Student: A lone tryptophan sits among the mostly greasy helices of this site, on an acyl-CoA dehydrogenase family protein from Paraburkholderia.

The target sequence is: MTHEVDRMLDEIRKLAPSIRTRAAEIEAARRMPSDLVETLKAIGIYRMFVPRSHGGMELDLPKGLRVIVELAKIDGSLGWTAMIASGSALIASLLNIRTYDQVYEGGPDVILAGSS

The starting minibinder, 64 residues long, is: MNFSNLDPDEKRDLLSQLENVEELLDEDEAEIEESDEPEFAKAVMRMFFRLSRRLVRSLKRKLQ

The two are predicted to dock like this:
Amino acid sequence: MTHEVDRMLDEIRKLAPSIRTRAAEIEAARRMPSDLVETLKAIGIYRMFVPRSHGGMELDLPKGLRVIVELAKIDGSLGWTAMIASGSALIASLLNIRTYDQVYEGGPDVILAGSS
Amino acid sequence: MNFSNLDPDEKRDLLSQLENVEELLDEDEAEIEESDEPEFAKAVMRMFFRLSRRLVRSLKRKLQ
Repeated sequence: MTHEVDRMLDEIRKLAPSIRTRAAEIEAARRMPSDLVETLKAIGIYRMFVPRSHGGMELDLPKGLRVIVELAKIDGSLGWTAMIASGSALIASLLNIRTYDQVYEGGPDVILAGSS
Repeated sequence: MNFSNLDPDEKRDLLSQLENVEELLDEDEAEIEESDEPEFAKAVMRMFFRLSRRLVRSLKRKLQ
């Protein structure tokens, strides 16, 4: 496990009590509170699979998935939203360079929502 | 994600890349299923692959 993944897991585990205390609030709001989103951004959740050239961690898929699993253990909705965002980021990283640069021109912590 | 600014050659290349992504996702999922990861972790990871494949298919439809 990389030093980056170990640090992320430690930070996530420190958050677990507060996430569990706020579970009813999160469920009622039907979205992640903005302060929690900013904390997850600071930890690096949304840049795990973003290439280093664009400020990301460029984690191997298995390593990033272990982080997602830890989020899911704490709260299923948290795990679900992290899956969608990270899966979208992974797929976006495989687009041609021109399209990719447009998505991430403002930095690596773009939260992509899937659409269908 | 809006693909209207891509020319036909770029769309074809992107479709090819998305097909390669599908193959990579299948390979990585198979490797995880063979791993020593706990069943809960595998269940979460299966869901990730399902979502990712669904997104790839959605993007392919938008390019066609």

How should I read what follows?

Tutor: Every structure and outcome here is a model's prediction, plausible but unverified by measurement. Swapped residues are the binder's, and the residues they touch are the target's. Each design is compared with the parent sequence, the best so far.

Student: Take A41→L/F48→H/L51→I, in the binder's second helix. A41 touches V69, F48 nestles among L61, L65, I68, M83, G87 and L90, and L51 meets the tryptophan, W80, and M83. Which way does predicted binding move?

Tutor: Sharply downward. The binder shifts, L41 leaves V69, and I51 adds I84. H48 hydrogen-bonds to S86 but loses L65, I68 and G87; a polar ring probably suits this oily pocket poorly.

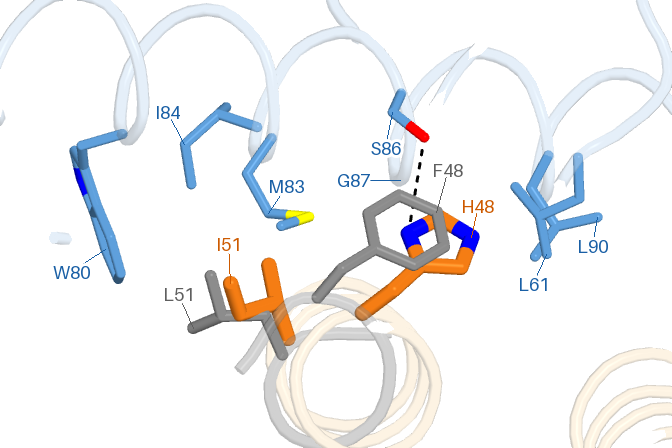
F48→H and L51→I near target L61, W80 and M83, with old side chains gray, new ones orange and target residues blue. Only one of the repeated predictions is pictured each time, with dashes for its possible hydrogen bonds; some don't hold up in repeat predictions, and the text doesn't count them.

Student: In S52→T/L55→E/V56→A, S52 grazes G87 and I91, L55 contacts S88 and I91, and V56 meets I91. Does predicted binding stay about equal?

Tutor: No, it improves, making this the parent sequence. T52 settles against G87 and I91, perhaps through its extra methyl group. E55 keeps I91, while A56 only brushes it.

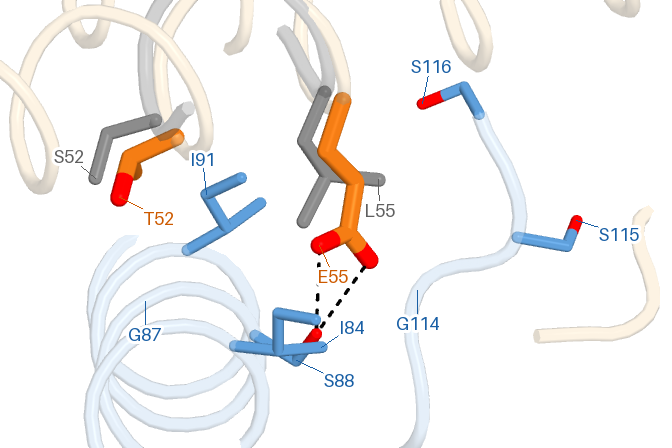
L55→E and S52→T near target G87, S88 and I91.

Student: Next is Q17→H/A41→I. Q17, in the first helix, lies against L95 and hydrogen-bonds to the N96 backbone; A41 touches V69. Is predicted binding diminished?

Tutor: Yes, greatly. H17 loses that bond, and I41 keeps V69 but may crowd the helix, since binder V44 loses M83.

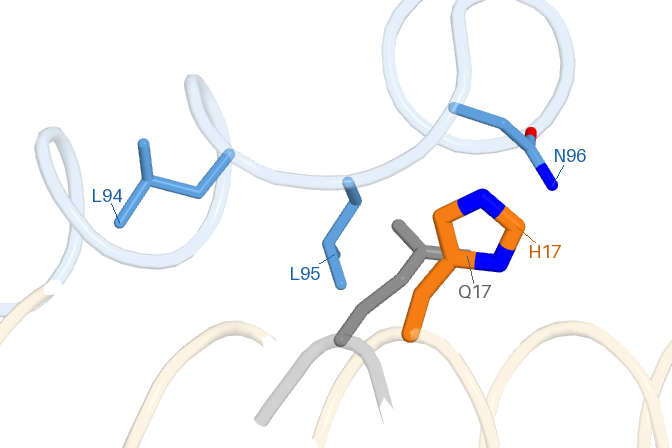
Q17→H beside target L94, L95 and N96.

Student: Judge Q17→D/D28→L/F40→W. Q17 holds L95 and N96, D28 touches L61, and F40 covers V69, A72 and K73. Does modelled binding drop?

Tutor: Yes, steeply. W40 loses A72, but D17 hydrogen-bonds twice to N96 and L28 keeps L61, so the contacts hardly explain the fall.

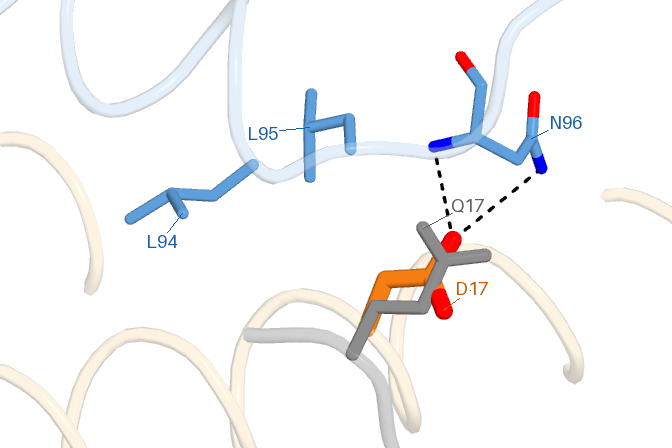
Q17→D beside target L94, L95 and N96.

Student: With L24→V/A41→T, L24 skims L94 and A41 meets V69. Is this a stronger or weaker predicted binder?

Tutor: Weaker. V24 falls short of the target, while T41 keeps V69. Every larger residue tried at 41 accompanies a loss, suggesting tight space.

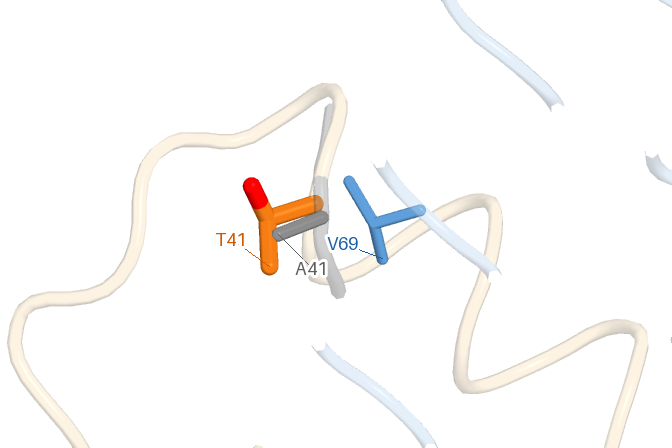
A41→T beside target V69.

Student: In M1→L/F48→S, the terminal M1 touches A92 and L95, and F48 fills its pocket. Does this compromise predicted recognition?

Tutor: Yes, severely: the model cannot place the binder with confidence. Small, polar serine probably leaves the pocket empty.

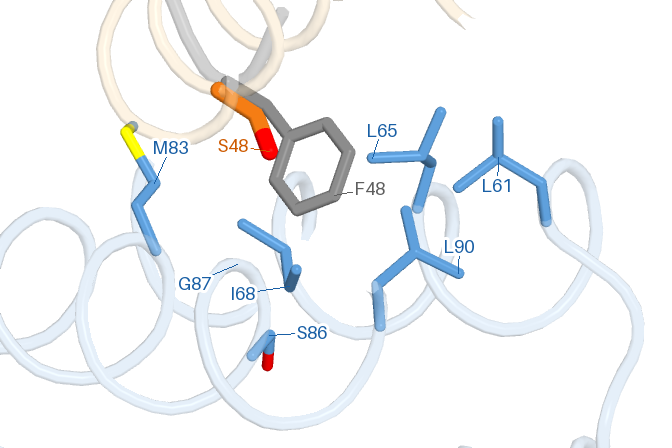
F48→S with target L61, L65, I68, M83 and L90.

Student: Consider Q17→M/L24→A/R54→E. Q17 bonds to N96, L24 skims L94, and R54 has no lasting contact. What is the predicted direction?

Tutor: Downward. M17 touches L95 and N96 without the hydrogen bond, and neither A24 nor E54 holds the target. The lost bond may contribute.

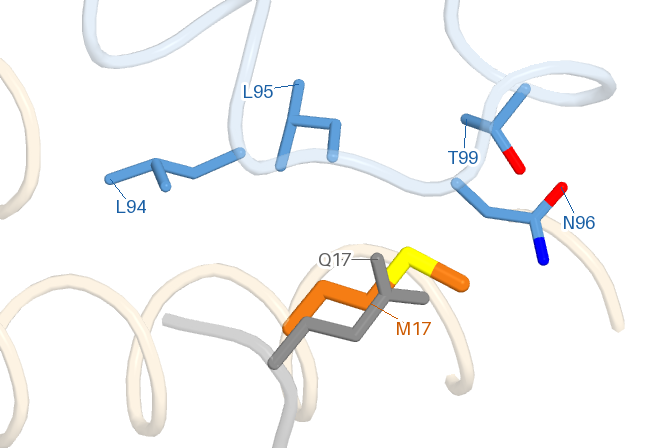
Q17→M near target L95, N96 and T99.

Student: For F40→Y/M45→E/M47→Q, F40 covers V69, A72 and K73, M45 touches L65 and V69, and M47 meets W80 and M83. True or false: predicted binding is about equal?

Tutor: True, and the parent sequence stays. Y40 loses A72, but E45 and Q47 keep their predecessors' partners, presumably using the carbon stretches of their side chains.

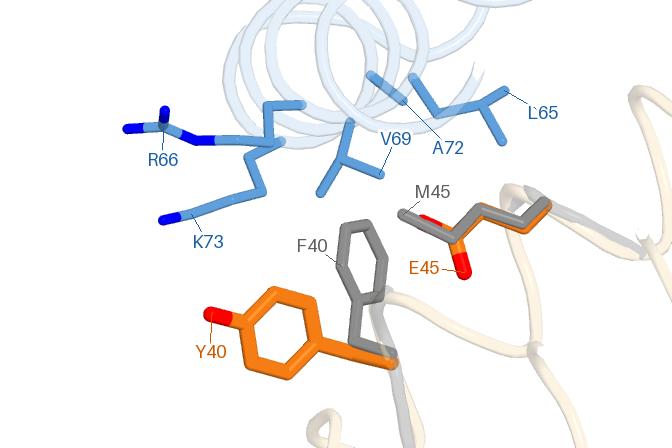
F40→Y and M45→E near target L65, V69 and K73.

Student: Now Q17→K/F40→I/L59→E. Q17 bonds to N96, F40 covers the V69 patch, and L59 brushes I91. Is expected binding reduced?

Tutor: Yes. K17 keeps only L95, while I40 and E59 lose steady contact. Position 40 may need a ring's reach.

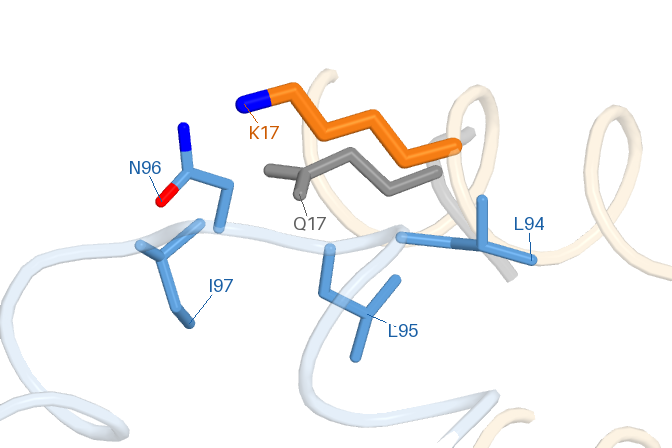
Q17→K near target L95, N96 and I97.

Student: Judge L24→V/M45→F, where L24 skims L94 and M45 lies on L65 and V69. Does predicted binding fall?

Tutor: It does. V24 now meets L94 and F45 keeps both partners. Binder V44 loses A72, but the contacts offer no clear explanation.

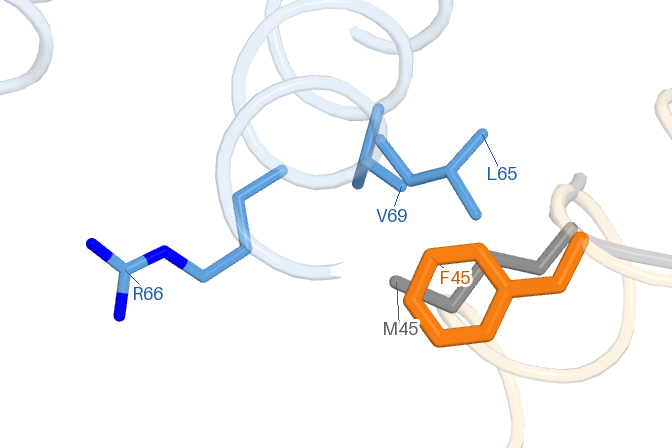
M45→F near target L65, R66 and V69.

Student: In L6→R/M45→A/F48→L, loop residue L6 grazes R98, M45 touches L65 and V69, and F48 occupies the pocket. Stronger or weaker in the model?

Tutor: Much weaker. R6 reaches Q102, but A45 keeps only L65, and L48 only M83 and L90. Greasiness alone seems insufficient without the ring's size and shape.

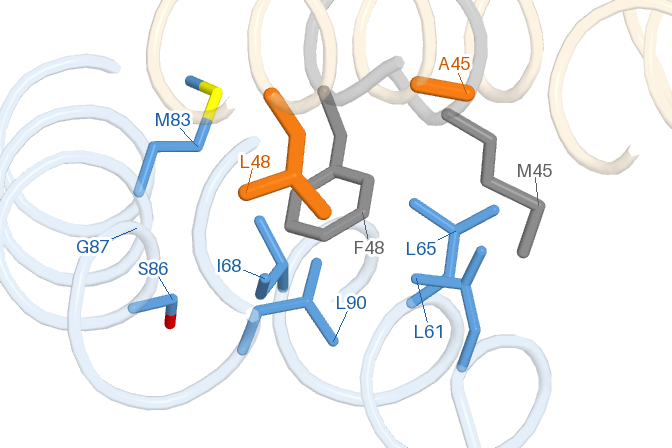
F48→L and M45→A near target L65, M83 and L90.

Student: Try F40→Y/M47→Q/L59→M. F40 covers V69, A72 and K73, M47 meets W80 and M83, and L59 brushes I91. Does predicted recognition suffer?

Tutor: No, it improves, and this becomes the parent sequence. Y40 holds V69 and K73, Q47 keeps both partners, and M59 rests on I91. Binder E55 and S58 gain hydrogen bonds to target S115. The first two swaps were neutral alongside M45→E, so methionine's reach at 59 may help, or keeping M45 may matter.

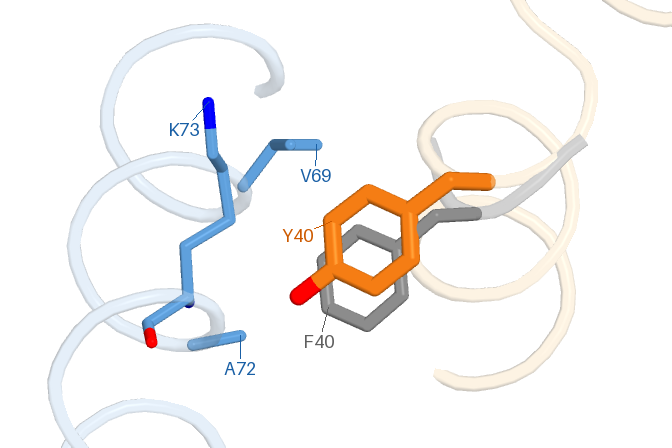
F40→Y beside target V69, A72 and K73.

Student: In L24→Y/D28→A, L24 now rests on L94 and D28 touches L61. Which way does computed binding go?

Tutor: Upward, giving a new parent sequence. Y24 spans L61 and L94, while A28 only grazes L61. Bridging two leucines could help, as could removing a charge beside one.

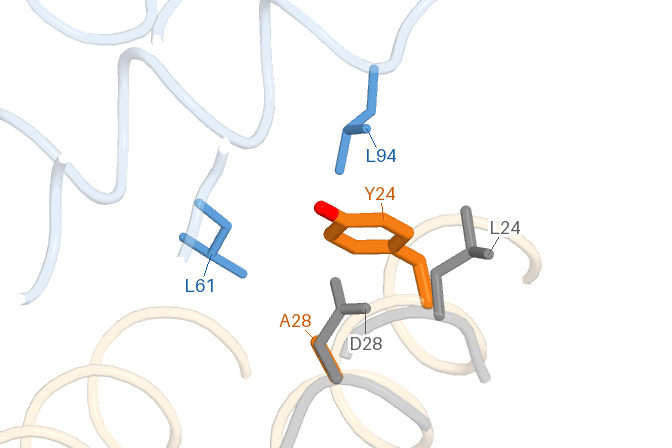
L24→Y and D28→A with target L61 and L94.

Student: Take S16→E/Y24→L/L51→N. S16 makes no steady contact, Y24 bridges those leucines, and L51 meets W80, M83 and I84. Is predicted binding about equal?

Tutor: No, it is worse. E16 stays clear, L24 only skims L94, and N51 just brushes M83 and I84. Two hydrophobic patches lose cover, a likely cost.

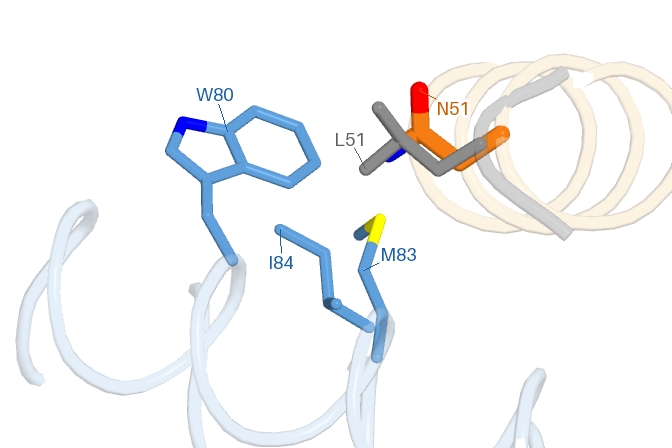
L51→N near target W80, M83 and I84.

Student: For F49→Y/T52→S/M59→F, F49 touches L61 and L65, T52 meets G87 and I91, and M59 rests on I91. Is modelled binding diminished?

Tutor: Yes, greatly. Y49 and F59 keep their partners, while S52 loosens from both of its own. The missing methyl may matter, as may an added hydroxyl beside leucines.

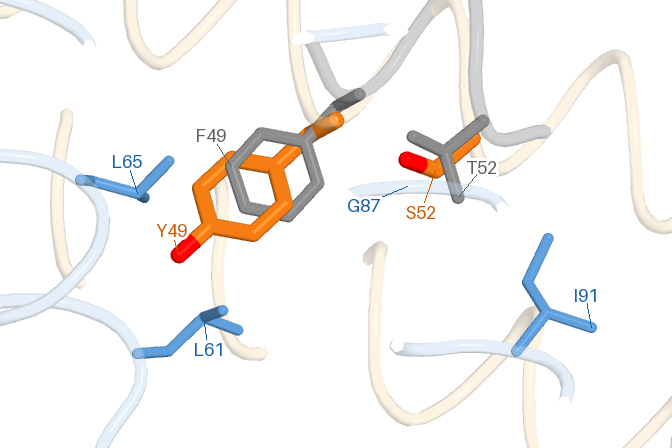
F49→Y and T52→S near target L61, L65, G87 and I91.

Student: Judge Y40→F/L51→P/A56→V. Y40 touches V69 and K73, hydrogen-bonding to the latter's backbone; L51 meets W80, M83 and I84; A56 brushes I91. Does predicted binding drop?

Tutor: Yes. V56 gains a closer contact with I91, but F40 loses V69 and the bond. P51 keeps only I84, and proline probably strains the helix.

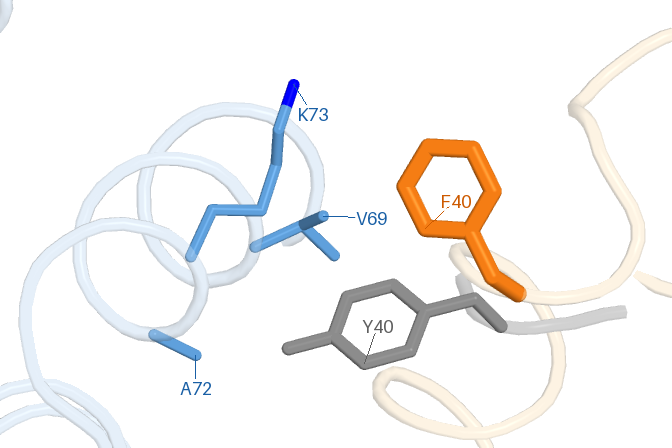
Y40→F beside target V69, A72 and K73.

Student: Which design is best overall?

Tutor: The one carrying L24→Y/D28→A/F40→Y/M47→Q/S52→T/L55→E/V56→A/L59→M, predicted to bind far better than the start, with a confidently modelled interface.

Its sequence is: MNFSNLDPDEKRDLLSQLENVEEYLDEAEAEIEESDEPEYAKAVMRQFFRLTRREARSMKRKLQ

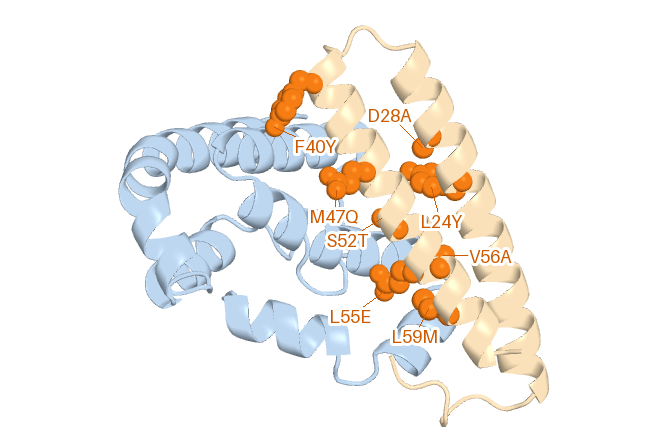
The final complex, target pale blue and binder pale orange, with side chains that differ from the start as orange spheres.

Student: What does this target want from a binder?

Tutor: Swaps always come in groups here, so individual roles are inferences. The predictions favor phenylalanine at binder position 48, filling the pocket lined by target L61, L65, I68, M83 and L90. Around it they favor small A41 against V69, L51 against W80, M83 and I84, and F49 on L61 and L65. T52 and M59 suit target I91.

Toward the edges, they favor Y24 bridging target L61 and L94, Y40 reaching the K73 backbone, and Q17 hydrogen-bonding to N96 and T99. Polar side chains appear tolerable at binder positions 47 and 55. The predictions argue against smaller or polar residues at 48, extra bulk at 41, asparagine or proline at 51, and replacing Q17.